Side-chain swaps in a minibinder against a Shewanella YagK/YfjJ protein

A leucine on a glycine-containing loop marked this site on the YagK/YfjJ domain-containing protein from Shewanella. Beside it, helices presented more leucines and isoleucines, edged by aspartates. The binder was a helical protein of 89 residues. All structures and changes in binding described here were computed, and none was checked by experiment.

Target sequence: MNTMIDQLLTALDHYSKILLVRFDLHVYTETPNNSLISKYRKTLLRYLDKHYQSKVWFFWVREQTPRSDKAHYHCFILLNGHKAKSGWGAFQQVQKACYMYPDTSARLPESASYKVERKGLKGLDSAILRISYLAKNYSKELTPNKVKRFQTSSSRA

Starting binder: GFKEFLLFLAEDIAAGRGSMARSLGLVLYAQFPEPFDRLMAIVEDPGFSPAEEEEILDEFARALRANKHHRLYRELAAEYMEEYRRRAQ

The two are predicted to dock like this:
């Protein structure tokens, strides 16, 4: 929760309008660590930064159950809301990045995009609620202590 | 500054007034859970002296000024106070 809120605040500190885009990333091979999503992240950030010509933030949280070897990542992207008006353009870049990693696929969940503005704090409540589900949905008993559960990153440091 | 913002915000939250107050309350609780709980106590509990209330407000204001997001918090506080004063007319 705190880390995800901090990421949203960092983006709002940088741009007065932010578009938050949620997506899920599935990895179909056994992945006991996060090396694949680390590579995927670098590719995605490069694609999004080139496409939107502005700073982009990417966050992932790993979900793993005791009866599944496959990794499922809940992700969100934060985009300059002056450049990005819908989640569909961002999702095209997400899918393009999946093409580079054959064992991955991405899905756009329902209610995937959220506009957030400093002015009047428009949309902040809805965005916070949406990202709070990511913190709630992970079993602490199933998360390996030595495996990173989440990562924040951005395209321009 | 921040002390006026914090006090008025806490009052709005306690009274259930407005989505802006709720949004800021969620942010401040997530980033400053202990100071936020103390802040809400001064508007919900009649047992605080004026000196105790002032110290709680001072401590939280200092935490906001020291935070890496201090510029953002100043802007958000200004947005809130503008809306608050409009409602209080």
């Amino acid at each position: 929760m705190n880390t995800m809120i901090d990421q949203l605040l960092t983006a709002l500190d940088h741009y007065s309008k932010i578009l938050l885009v949620r997506f899920d990333l599935h990895v179909y091979t056994e992945t006991p660590n996060n090396s694949l999503i680390s590579k995927y992240r670098k590719t995605l950030l490069r694609y999004l930064d080139k496409h939107y010509q502005s700073k982009v933030w990417f966050f992932w949280v790993r979900e793993q159950t005791p009866r599944s070897d496959k990794a499922h990542y809940h992700c969100f992207i934060l985009l300059n809301g002056h450049k990005a008006k819908s989640g569909w353009g961002a999702f095209q870049q997400v899918q393009k990045a999946c093409y580079m990693y054959p064992d991955t696929s991405a899905r756009l969940p329902e209610s995937a995009s959220y506009k957030v503005e400093r002015k009047g704090l428009k949309g902040l409540d809805s965005a916070i609620l949406r990202i709070s589900y990511l913190a709630k949905n992970y079993s602490k008993e199933l998360t390996p202590n030595k495996v990173k559960r989440f990562q924040t990153s951005s395209s321009r440091a | 500054g921040f002390k006026e913002f914090l006090l008025f915000l806490a009052e709005d939250i306690a009274a259930g007034r407005g989505s802006m107050a709720r949004s800021l309350g969620l942010v401040l609780y997530a980033q400053f859970p202990e100071p936020f709980d103390r802040l809400m106590a001064i508007v919900e509990d009649p047992g605080f002296s004026p000196a105790e209330e002032e110290e709680i407000l001072d401590e939280f204001a200092r935490a906001l000024r020291a935070n890496k997001h201090h510029r953002l918090y100043r802007e958000l506080a200004a947005e809130y106070m503008e809306e608050y004063r409009r409602r209080a007319q």

At the start, binder M20, L24 and L76 gathered around that loop leucine, target L121. Binder V27, Q31, H69, L72 and Y73 met target L9, and binder K68 formed a salt bridge with target D6. Every swap was in the binder, and each variant was compared with the reference, the best design up to that point.

What L76H did, in the prediction, was reduce binding sharply. Binder L76, on helix 5, had rested against target L121, but with histidine no reliable pose emerged. A polar ring was probably a poor substitute in a leucine-to-leucine contact.

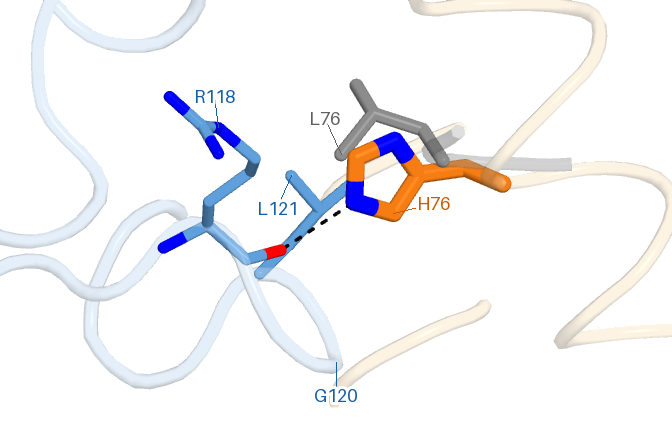
L76H near target R118, G120 and L121, with the old side chain in gray, the new one in orange and target residues in blue. In every panel, a dashed line is a polar contact in that particular model; only those that persist from model to model count as bonds in the text.

The predicted outcome of F8Y was a gain in binding, and this variant became the reference. Neither side chain at this helix 1 position touched the target steadily, so the effect was presumably indirect. Binder H69 gained a hydrogen bond to target D13, while binder S23 and L26 gained packing against target L121 and D125, respectively. Binder M20 let go of target L121, L72 of target L12, and Y73 largely of target L9.

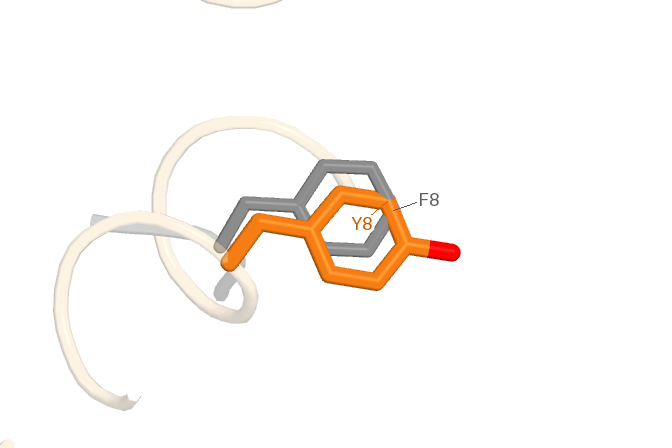
F8Y, with no target residue near enough to draw.

In the F32Y variant, the modelled interaction was weakened. This loop position had no lasting target contact with either ring, but neighboring binder Q31 lost its hydrogen bond to the backbone of target N2 and its packing on target L9. The added hydroxyl may have disturbed the end of helix 2.

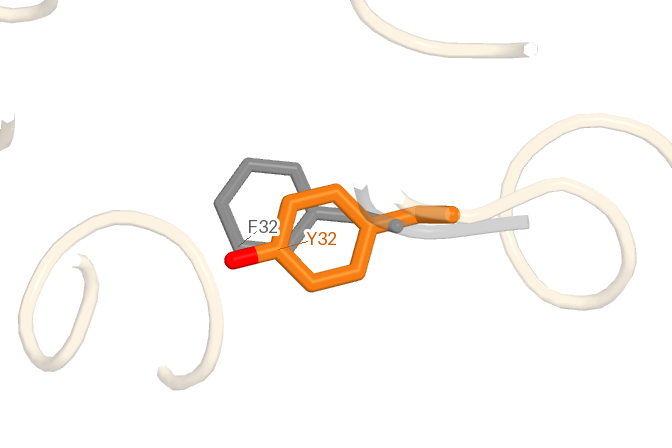
F32Y, with no target residue in range.

As for Y80F, predicted binding suffered. Position 80, on helix 5, stayed off the target before and after, yet binder S23 lost its hydrogen bond to the backbone of target D125. The tyrosine hydroxyl may have helped hold the binder's shape, though the contacts did not establish that.

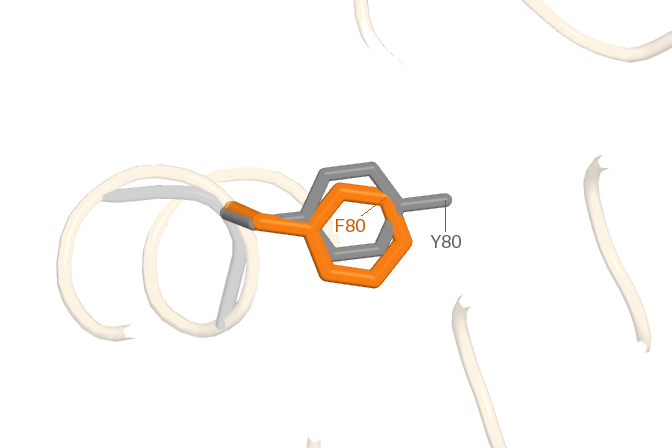
Y80F, with the old binder laid onto the new pose and no target residue nearby.

Per the model, binding after L26V and Q31L together moved far downward. On helix 2, L26 had reached target D125 and I128, whereas the shorter valine reached only I128. Q31 had hydrogen-bonded to target N2 and packed against I5 and L9; leucine, which has no amide, only grazed N2, D6 and L9. The bond from binder S23 to target D125 also went. Either swap could have contributed.

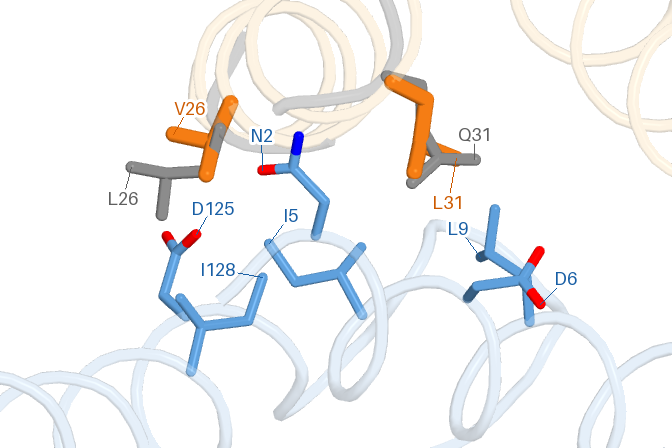
L26V and Q31L among target N2, I5, D6, L9, D125 and I128.

In simulations, the variant with L24M and Y80F was predicted to bind much less favorably than the reference. M24, on helix 2, kept the leucine's contact with target L121, F80 remained away from the target, and binder Q31 slipped off target I5. Since Y80F alone had cost less, the more flexible methionine probably added to the loss.

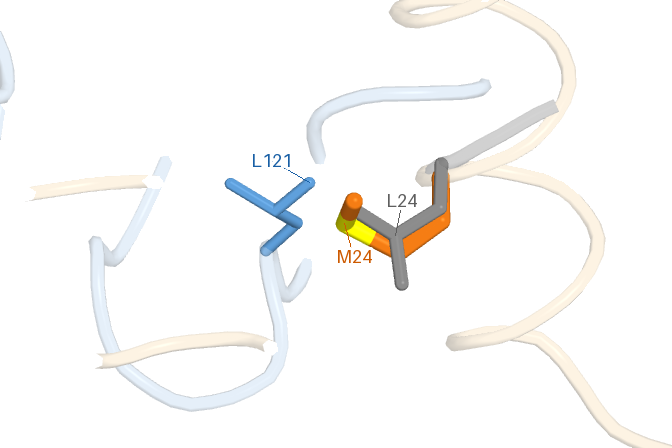
L24M beside target L121.

L24I with A30I reduced predicted binding. Isoleucine branches closer to the backbone than leucine, and I24 hardly reached target L121. Farther along helix 2, I30 extended the alanine's contact with target I5 to include M1 and I128. Binder L76 picked up target G120, but binder S23 lost its bond to target D125 and binder L72 left target D13. The extra hydrophobic contact brought no net benefit, and the two swaps could not be judged separately.

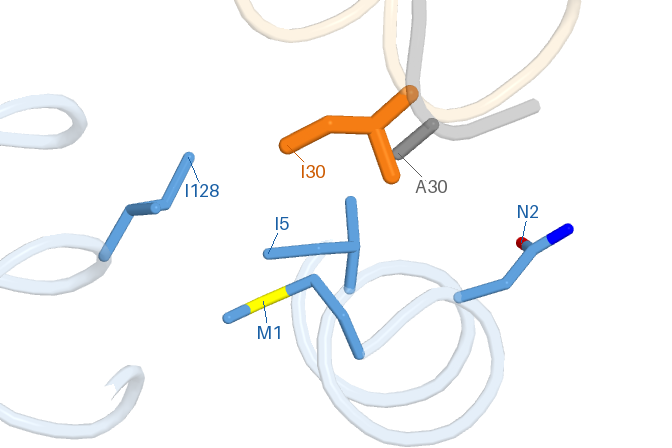
A30I with target M1, N2, I5 and I128.

The computed outcome of L72N was a large loss of binding. Binder L72, on helix 5, had lain against target L9, D13 and R118; with asparagine, the binder found no dependable placement. Despite its charged neighbors, this spot seemed to need a hydrocarbon that could cover L9 and the nonpolar stem of R118.

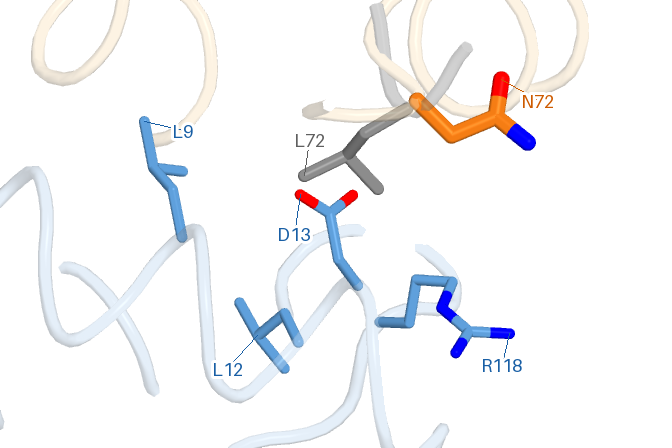
L72N laid onto the earlier pose, near target L9, L12, D13 and R118.

In the L26F variant, the predicted interaction was greatly weakened. The ring held neither of the leucine's contacts, with target D125 and I128. Binder S23 and Q31 lost their hydrogen bonds to the target backbone, and binder L72 came off target D13. Together with the shorter reach of valine, this suggested a spot suited to leucine's size and shape.

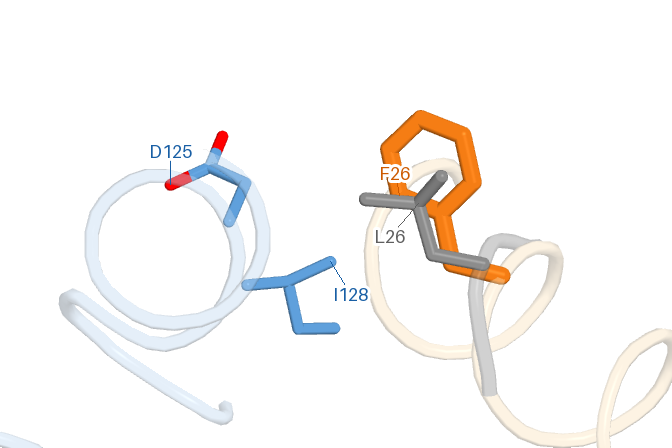
L26F beside target D125 and I128.

With M20F and Y73F, modelled binding improved, and the pair joined Y8 in the new reference. On helix 2, M20 had been touching target G120, and F20 covered both G120 and L121. A flat ring can lie close to glycine, which has no side chain in the way. Position 73, on helix 5, only brushed target L9 with either residue. The gain came even though binder S23 lost its hydrogen bond to target D125 and binder Q31 lost those to target N2, so these bonds appeared dispensable here.

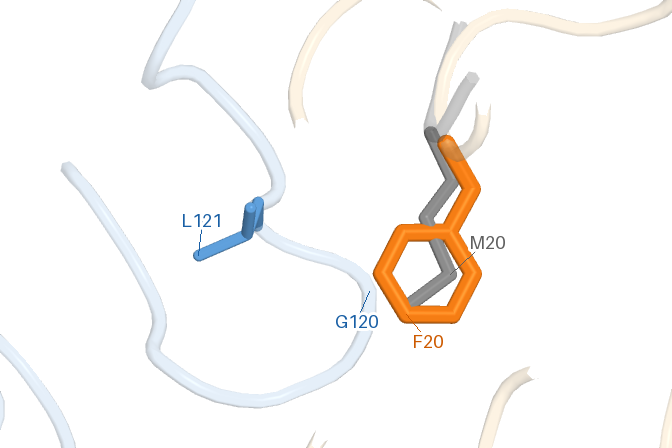
M20F with target G120 and L121.

After R65E and M81F, computed binding dropped steeply. Neither position, on helices 4 and 5 respectively, held a steady target contact before or after. The charge reversal or the bulkier ring might have unsettled the binder itself, but the contacts offered no explanation.

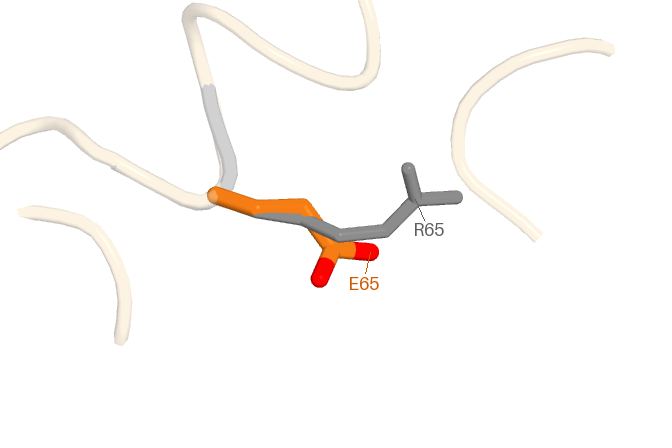
R65E, with the old binder laid onto the new pose and no target residue within reach.

The variant with Q31L alone was predicted to bind less favorably than the reference. Position 31 traded the glutamine's packing on target L9 for a contact with target I5, while binder F73 settled against L9. The bonds to target N2 were already absent from this reference, so their loss could not be the cause. Glutamine may simply have fitted this partly polar edge better.

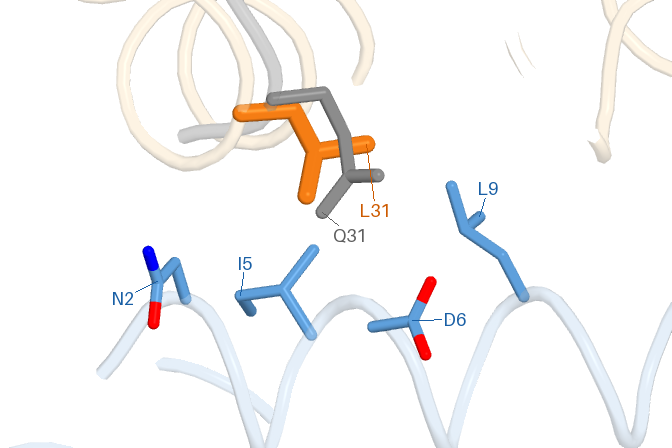
Q31L with target N2, I5, D6 and L9.

What Q31L and L76A did together was cut predicted binding severely. Binder Q31 had been packed against target L9 and binder L76 against target L121, and the variant had no trustworthy pose. Q31L alone had been milder, which pointed to L76A for the extra damage. Alanine was probably too short and histidine too polar to replace this leucine.

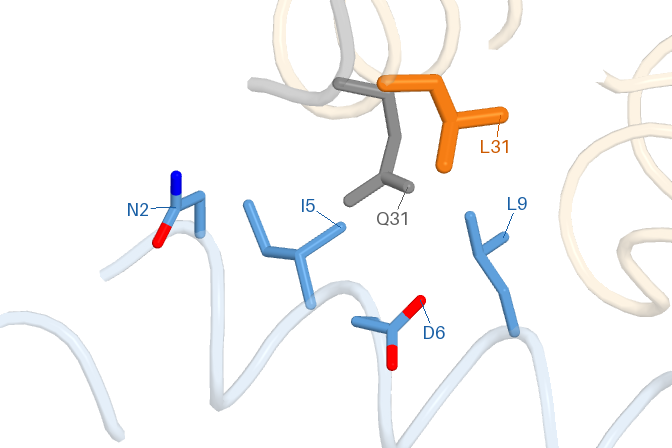
Q31L laid onto the earlier pose, near target N2, I5, D6 and L9.

The outcome of F20M was a predicted loss of binding. The restored methionine kept target G120 but gave up L121, and a recovered hydrogen bond from binder Q31 to the backbone of target N2 did not make up for it. Because F73 stayed in place, this variant isolated a benefit from F20, plausibly its broader cover of the target loop.

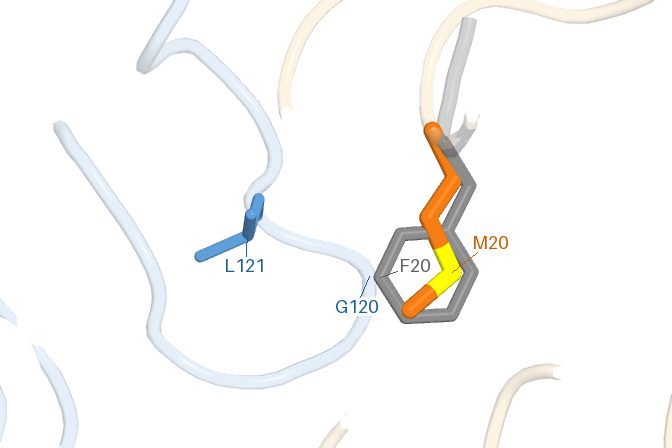
F20M beside target G120 and L121.

In the variant with L24Y and E79R, the modelled interaction was much weakened. Y24 scarcely met target L121. On helix 5, R79 kept the glutamate's hydrogen bond to the backbone of target G120, but packed against G120 instead of K119. The binder shifted: F20 lost the target loop and S23 left target L121, while S23, V27 and L72 gained target D125, I128 and L12, respectively. Tyrosine's bulk, or a positive charge near target R118 and K119, could have driven the move.

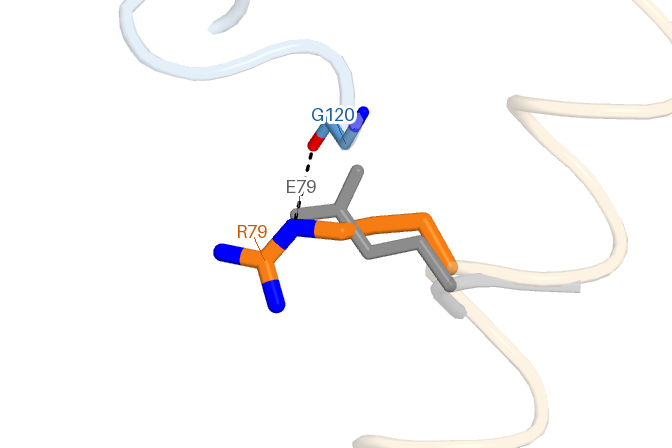
E79R near target G120, with the old binder laid onto the new pose.

The best design carried F8Y, M20F and Y73F. It was predicted to bind far better than the starting binder, with a confidently modelled interface.

Final binder: GFKEFLLYLAEDIAAGRGSFARSLGLVLYAQFPEPFDRLMAIVEDPGFSPAEEEEILDEFARALRANKHHRLFRELAAEYMEEYRRRAQ

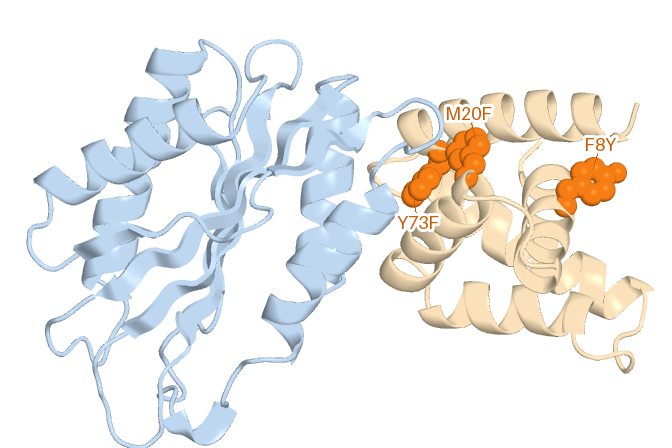
The final complex, with the target in pale blue, the binder in pale orange and side chains that differ from the start as orange spheres.

Overall, the predictions favored well-fitted hydrophobic cover of target L121 and L9. Around L121, that meant phenylalanine at binder position 20 and leucine at 76, with S23 and L24 alongside, although L24 was only ever changed in paired swaps. Around L9, it meant leucine at 72 and glutamine at 31, supported by V27. Leucine at 26 suited target D125 and I128.

The favored design also kept a complementary polar rim, never tested one residue at a time: binder K68 and R22 paired with target D6 and D125, binder H69 hydrogen-bonded to target D6 and D13, and binder E79 met target K119 and G120. Away from the interface, the predictions preferred tyrosine at binder positions 8 and 80 and phenylalanine at 32. They argued against polar replacements at 72 or 76, alanine at 76, an aromatic ring at 26 and leucine at 31, and against giving up cover of target L121 for a hydrogen bond at the edge.